# Fitting a minibinder to an Actinomadura CATRA-associated small protein

How does a binder hold a surface that offers it mostly small side chains? The site on this CATRA-Associated Small Protein domain-containing protein, from unclassified Actinomadura, combines an alanine-rich helix, a neighbouring loop and a rim of charged residues. A 91-residue minibinder meets it mainly through helices 1 and 4. All structures and binding outcomes here are computed, not measured.

Target sequence: MPSTAGPRRARRKADMVLREVPGRELPADAWPRVAELVEALGRALGGPDPDAVLRAAAGLAAASAPRVTRIRGGDPPVPCPPAVRERVNVLVHELSRWDEAPAVPGADGGAGPGFAPGGARER

Starting binder, the first working design: SRLEDDLLANLRTTTRNAFEKDPKALRKAMRAFDRAEKEARKRLAKGEDIRKVMRKFLRRLRRLLKKAGIDPKDIKAFMKKLRKQIRLVLD

Backbone model:
């Protein structure tokens, strides 16, 4: 087991970061990059490497972090776009099903313990 | 290591985003970040523990931001965000 990230820990961090995204108000031009990073996290969650999940979650957290400086001018920050909110909700739901699933994966045996399943089944 | 490189890169992104709407503060914050990062990387190269290095990094960065004249309220909010990012990765 990699000492820096276990699969359950990486998924918890992903969950924490994802749940914060829908409540963000960010500059309009920040949302395309945030959307890309949500997708990158989704891909990492579907794969076998918990370190990739942690890296993607950390990258998303950095891109979606609230700004601290006062607005000098320019467009006001905007709420999370519906498409991004929908995608985040899907990923959060998949993560919650993983926490509820028994230790035995479906017929395919899964990619490895603790990673999101590649198939559509949840237990 | 990959973990150290990724952490510092994400903290740099957080710094750029935090001050992006104030060009003067952004320039000062990025210069302060570069100086603090250089020192942190030296300690990491010597094998110092990453948690200890990051505490020293935050202390140094805070001092540099204060010296640069960045608003104390912005420094406080910014440092809170960096600590959260570090805990996300290291905790």
């Amino acid at each position: 087991m990699p000492s820096t990230a276990g699969p359950r820990r990486a998924r918890r961090k992903a969950d924490m970061v994802l749940r914060e995204v829908p409540g963000r108000e960010l500059p309009a031009d920040a949302w395309p990059r945030v959307a890309e990073l949500v997708e990158a996290l989704g891909r990492a969650l579907g794969g076998p490497d918990p370190d990739a999940v942690l890296r993607a979650a950390a990258g998303l957290a950095a891109a979606s972090a609230p700004r601290v400086t006062r607005i000098r001018g320019g467009d006001p920050p905007v709420p999370c776009p519906p498409a991004v909110r929908e995608r985040v909700n899907v990923l959060v739901h998949e993560l919650s099903r993983w926490d509820e699933a028994p230790a035995v994966p479906g017929a395919d045996g899964g990619a490895g313990p603790g990673f999101a399943p590649g198939g559509a089944r949840e237990r | 290591s990959r973990l150290e490189d990724d952490l510092l890169a994400n903290l740099r992104t957080t710094t750029r985003n935090a001050f992006e709407k104030d060009p003067k503060a952004l320039r000062k914050a990025m210069r302060a970040f570069d100086r603090a990062e250089k020192e942190a990387r030296k300690r990491l190269a010597k094998g110092e523990d990453i948690r200890k290095v990051m505490r020293k990094f935050l202390r140094r960065l805070r001092r540099l931001l204060k010296k640069a004249g960045i608003d104390p309220k912005d420094i406080k909010a910014f440092m809170k965000k960096l600590r959260k990012q570090i805990r996300l990765v290291l905790d």

## 1. Asn17Ser/Leu88Trp

The predicted interface of Asn17Ser/Leu88Trp is far worse than that of the working design. Binder Asn17 originally rests against target Arg67, and binder Leu88 against target Lys13, Val17 and Ala58. The variant has no reliable bound pose. Tryptophan may be too bulky, but the two edits cannot be judged separately.

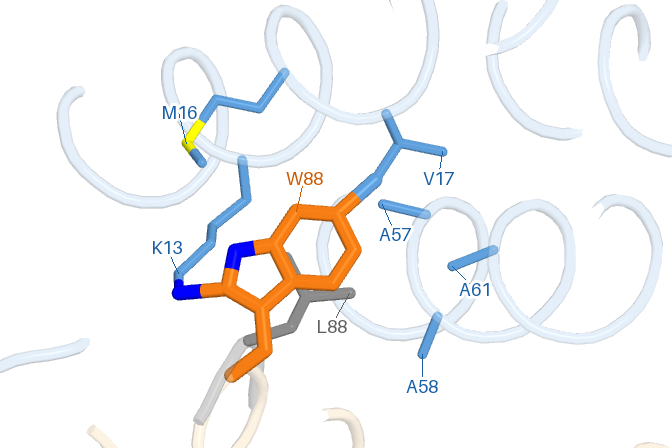
Leu88Trp near target Lys13, Val17 and Ala58, with the old side chain gray, the new one orange and target residues blue. The close-ups each come from a single predicted structure, whose polar contacts are dashed; some don't hold up in repeat predictions, and the text doesn't count them.

## 2. Gln85Phe

Taken alone, Gln85Phe is predicted to bind less tightly than the working design. In helix 4, the glutamine touches target Ala62, while the ring covers Ala58, Ala61 and Ala62. Binder Leu88 gains a backbone hydrogen bond with target Lys13 but loses Ala58, suggesting that the ring displaces useful packing.

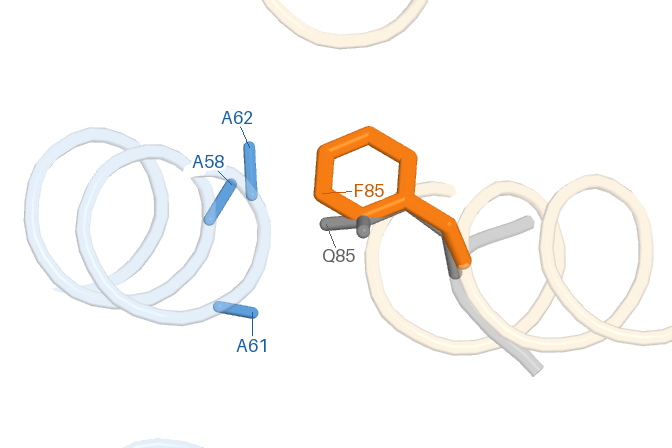
Gln85Phe beside target Ala58, Ala61 and Ala62.

## 3. Asp22Trp/Asp74Leu

Predicted engagement of the target falls sharply with Asp22Trp/Asp74Leu. The binder's loop residue Asp22 only grazes target Thr69, while its Asp74, in helix 4, forms a salt bridge with target Arg70. With both acids gone, no dependable pose emerges, and either edit could be responsible.

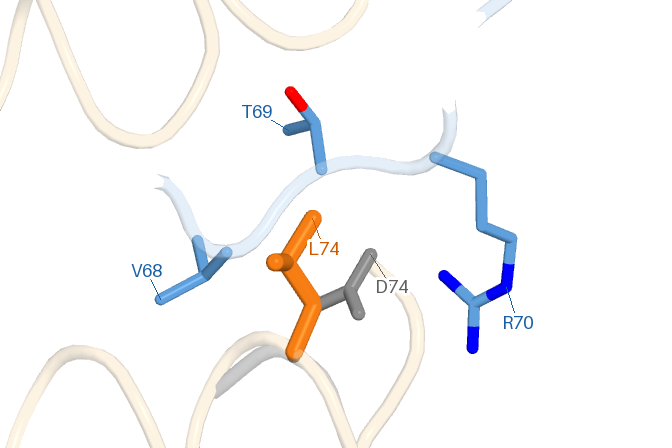
Asp74Leu laid onto the earlier pose, near target Val68, Thr69 and Arg70.

## 4. Leu3Met/Phe78Leu

The modelled interface of Leu3Met/Phe78Leu is better, and this becomes the working design. Binder position 3 makes no lasting target contact in either form, and position 78 just brushes target Val68 before and after. These contacts do not explain the gain, and neither edit can claim it alone.

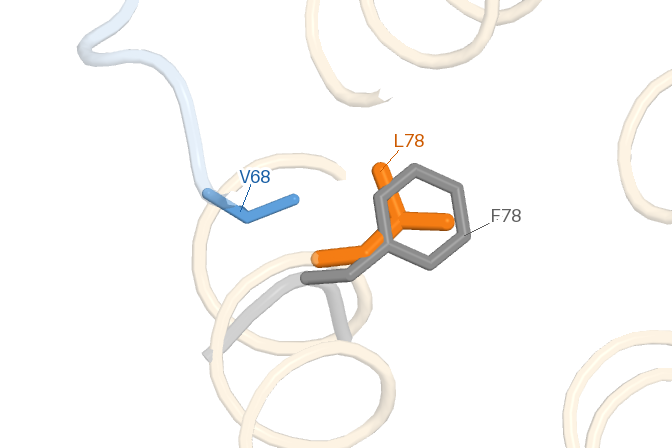
Phe78Leu near target Val68.

## 5. Lys21Gln

Lys21Gln is expected to bind about as tightly as the working design, which stays in place. This binder loop residue trades a salt bridge with target Asp29 for packing against target Ile71 and Gly74. Binder Asp71 gains a salt bridge with target Arg70, while binder Ala18 and Ala77 lose target Val68. The changes plausibly cancel.

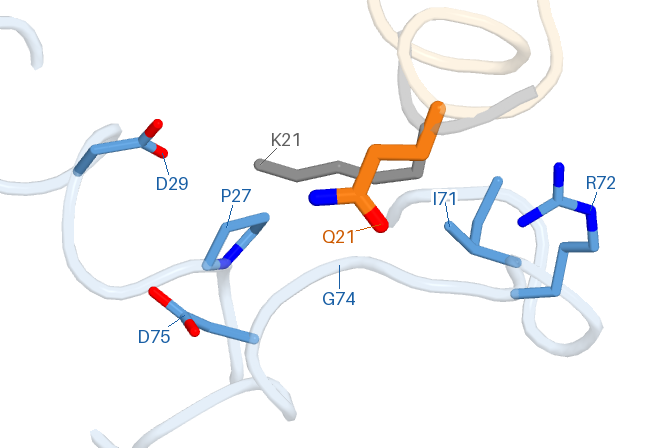
Lys21Gln among target Asp29, Ile71 and Gly74.

## 6. Gln85Phe

Computed engagement drops steeply when Gln85Phe is made in the current working design. The glutamine's contact with target Ala62 gives way to an uncertain pose. The ring fares badly in both backgrounds, perhaps because the helices lie too close to admit it.

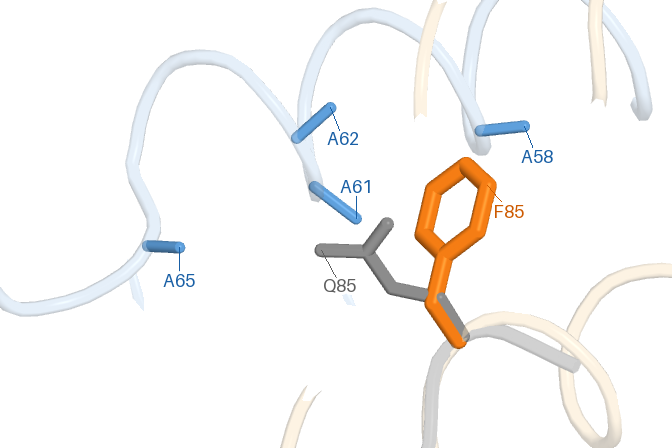
Gln85Phe near target Ala58, Ala61, Ala62 and Ala65.

## 7. Val89Asn

The interface predicted for Val89Asn is much poorer than the working design's. Binder Val89, late in helix 4, hydrogen-bonds through its backbone to target Arg9. Asparagine has the same backbone atoms, yet the complex loses a credible pose, so the side chain probably matters indirectly.

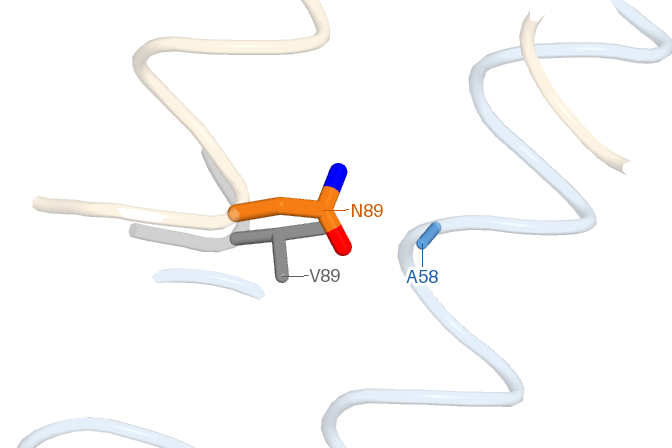
Val89Asn near target Ala58.

## 8. Leu88Lys

By itself, Leu88Lys is expected to bind far less tightly than the working design. The binder's leucine lies against target Val17, Ala58 and Lys13. Lysine would bring a positive charge to this largely nonpolar patch, beside another lysine, which may be why no convincing pose remains.

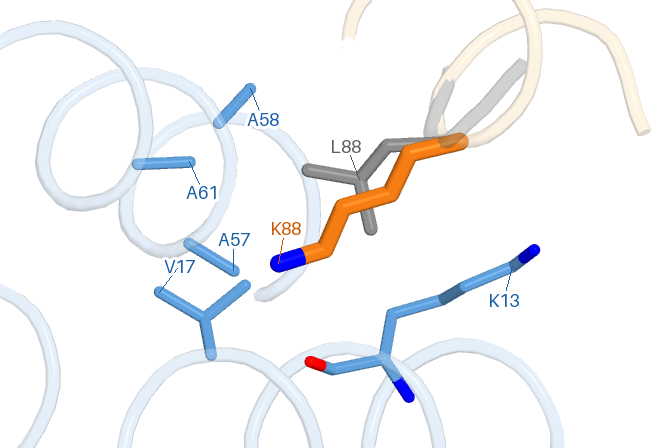
Leu88Lys laid onto the earlier pose, near target Lys13, Val17 and Ala58.

## 9. Val89Leu

Modelled engagement wanes greatly with Val89Leu. The backbone bond to target Arg9 survives, and leucine adds packing on target Leu54 and Ala58. Binder Asn10 also reaches Ala58, and binder Asn17 bonds to the backbone of target Ala62. The extra contacts do not explain the loss. Since asparagine also fares badly, valine's compact, branched shape may be what fits.

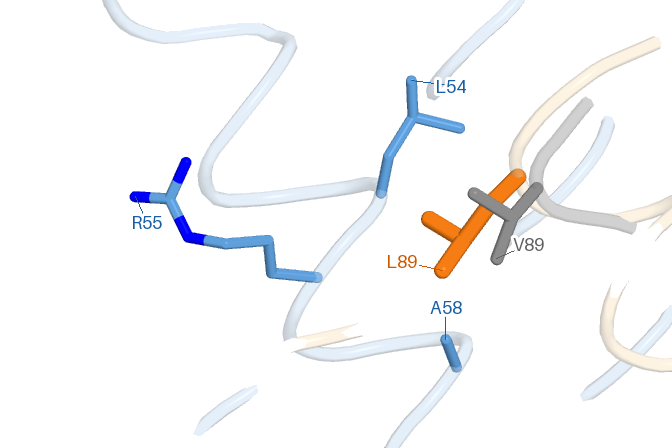
Val89Leu beside target Leu54, Arg55 and Ala58.

## 10. Arg2Tyr

The computed interface of Arg2Tyr is far worse than the working design's. Binder Arg2, at the start of helix 1, packs against target Arg55 despite their like charges, as arginines can by stacking. Tyrosine holds no lasting contact. A like-charge approach between binder Glu20 and target Asp29 also disappears, without rescuing the design.

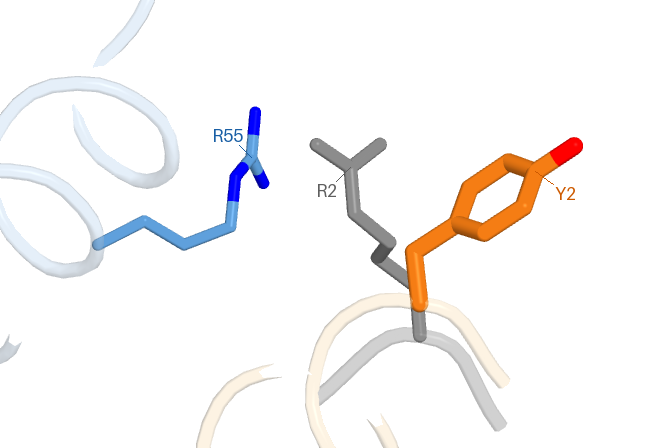
Arg2Tyr near target Arg55.

## 11. Asp74Asn

On its own, Asp74Asn is predicted to bind much more weakly than the working design, where binder Asp74 now lies against target Val68. The amide keeps the shape but removes the charge, and the pose becomes unreliable. Attraction to nearby target Arg70 may matter even without a steady salt bridge.

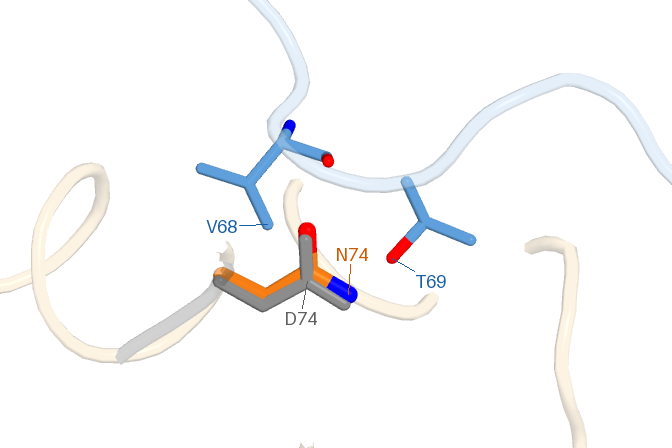
Asp74Asn laid onto the earlier pose, near target Val68 and Thr69.

## 12. Asn17Gln/Leu78Met

Predicted engagement declines sharply with Asn17Gln/Leu78Met. Beforehand, binder Asn17 packs against target Arg67 and binder Leu78 skims target Val68. Both replacements are longer and more flexible, and no trustworthy pose remains to show which is at fault.

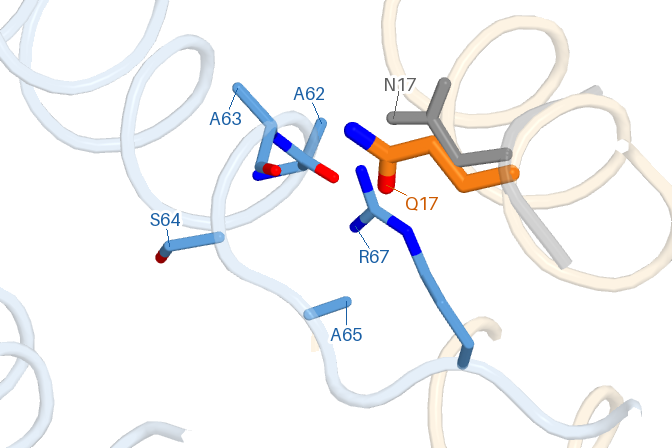
Asn17Gln laid onto the earlier pose, near target Ala62, Ala65 and Arg67.

## 13. Arg2Phe

The modelled interface of Arg2Phe falls far below the working design's. The binder arginine that meets target Arg55 is gone, and the pose is no longer well defined. Like tyrosine, this ring seems unable to replace a long, polar side chain.

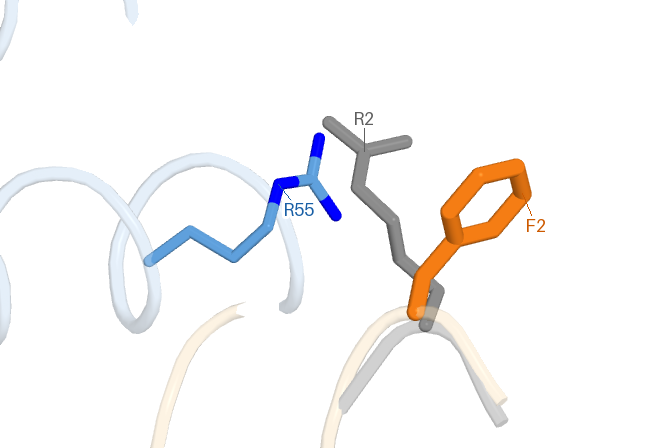
Arg2Phe laid onto the earlier pose, near target Arg55.

## 14. Asp74Gln

Taken alone, Asp74Gln is predicted to bind far less tightly than the working design. The aspartate's contact with target Val68 gives way to no settled pose. Every replacement tried here removes the negative charge, strengthening the inference that it matters.

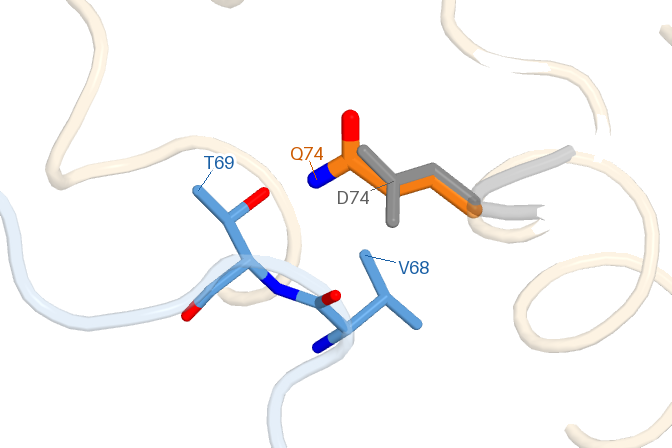
Asp74Gln laid onto the earlier pose, near target Val68 and Thr69.

## 15. Leu88Phe

Computed engagement weakens greatly with Leu88Phe. The ring keeps target Lys13 and Ala58, adds Met16, Ala57 and a backbone hydrogen bond with Lys13, but loses Val17. Binder Ala77 also leaves target Val68. The patch appears to need leucine's shape as well as its nonpolar character.

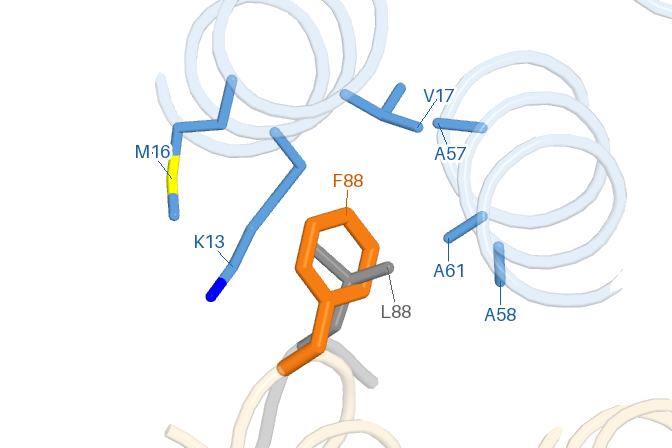
Leu88Phe among target Lys13, Met16, Val17, Ala57 and Ala58.

## 16. Lys81Leu

The predicted interface of Lys81Leu is better, making it the working design. In helix 4, the lysine touches target Pro66 and Val68, whereas leucine keeps only Pro66. Binder Phe19 and Asp74 gain packing on target Thr69, while binder Asp6 loses its packing on target Arg55. An uncharged side chain plausibly suits this nonpolar part of the loop.

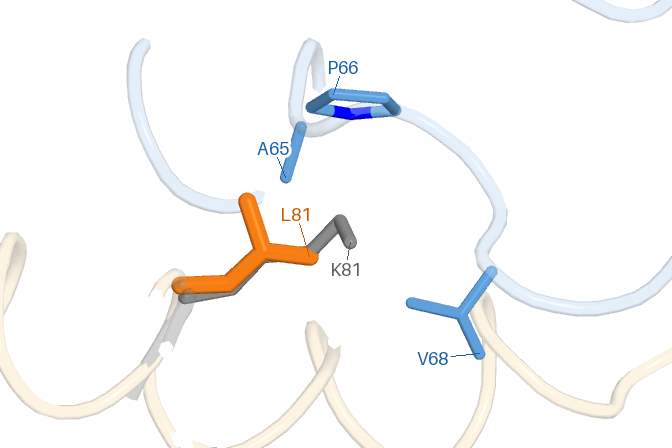
Lys81Leu beside target Ala65, Pro66 and Val68.

## 17. Thr14Ile

Thr14Ile is predicted to bind more tightly than the working design, and it is carried forward. In helix 1, threonine scarcely reaches target Ala62 and Ala65, while isoleucine packs against both, probably filling spare room with nonpolar surface. Binder Gln85 trades packing on target Ala62 for a hydrogen bond to the backbone of target Ala58.

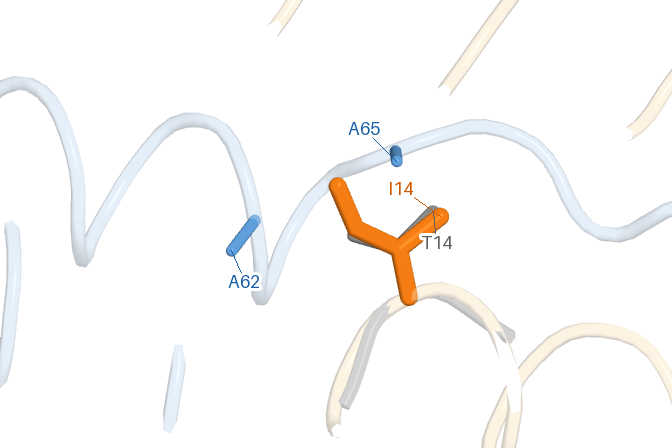
Thr14Ile beside target Ala62 and Ala65.

## 18. Lys84Pro/Leu88Ala

Modelled engagement falls steeply with Lys84Pro/Leu88Ala. Binder Lys84 forms a salt bridge with target Glu20, close to target Arg24, whereas proline makes no stable contact and may distort helix 4. Alanine gives up leucine's packing and shows only a backbone hydrogen bond with target Lys13. Either loss could account for the result.

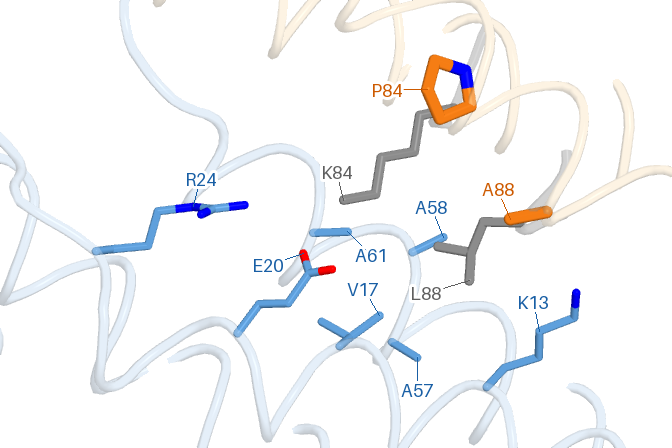
Lys84Pro/Leu88Ala near target Lys13, Val17, Glu20, Arg24 and Ala58.

## 19. Asn17Asp

The computed interface of Asn17Asp is about equal to the working design's, and the edit is not kept. Aspartate retains the packing on target Arg67 and adds a salt bridge to it, but binder Thr13 loses target Ala62. The new charge pair may merely offset that loss.

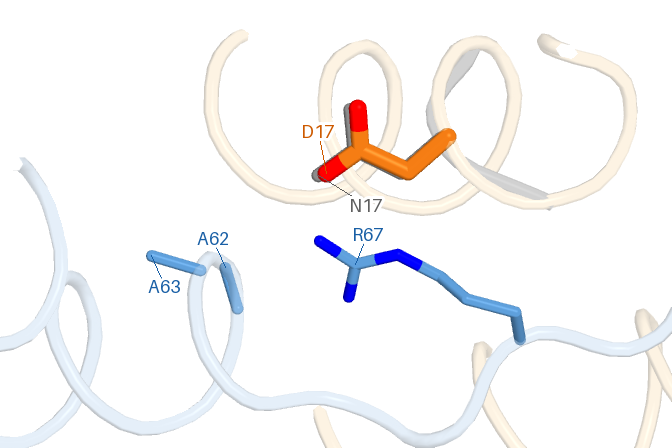
Asn17Asp near target Ala62, Ala63 and Arg67.

## What the target wants from a binder

The best overall is design 17, which carries Leu3Met/Thr14Ile/Phe78Leu/Lys81Leu. Its interface is confidently modelled and predicted to be far better than the starting one.

Final binder: SRMEDDLLANLRTITRNAFEKDPKALRKAMRAFDRAEKEARKRLAKGEDIRKVMRKFLRRLRRLLKKAGIDPKDIKALMKLLRKQIRLVLD

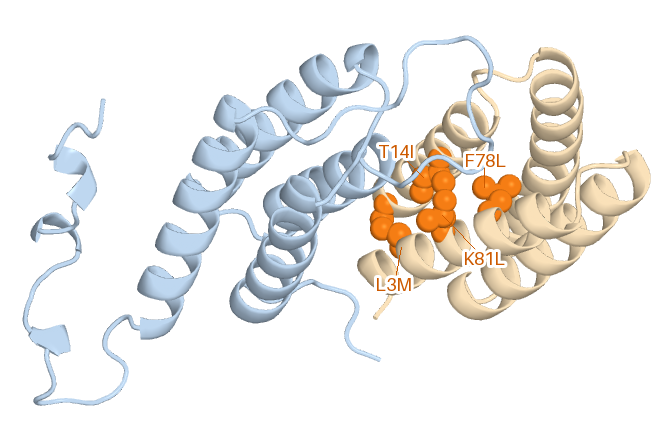
The whole final complex, with the target pale blue, the binder pale orange and side chains that differ from the start as orange spheres.

The predictions favor medium-sized aliphatic side chains on the binder: Ile14 against target Ala62 and Ala65, Leu81 against target Pro66, and Leu88 against target Lys13, Val17 and Ala58. They also favor keeping Val89, whose backbone meets target Arg9, and Gln85, which bonds to the target helix. Met3 and Leu78 are supported only as a pair.

At the rim, the models favor binder Arg2 beside target Arg55 and an acid at binder position 74, beside the target loop. Binder Lys84 pairs with target Glu20, though its value is never isolated. Position 17 accepts asparagine or aspartate, and position 21 lysine or glutamine.

The predictions disfavor aromatic rings at binder positions 2, 85 and 88, a positive charge at 88, neutral amides at 74, and asparagine or leucine at 89. On this surface, a close fit appears to count for more than added bulk or extra contacts.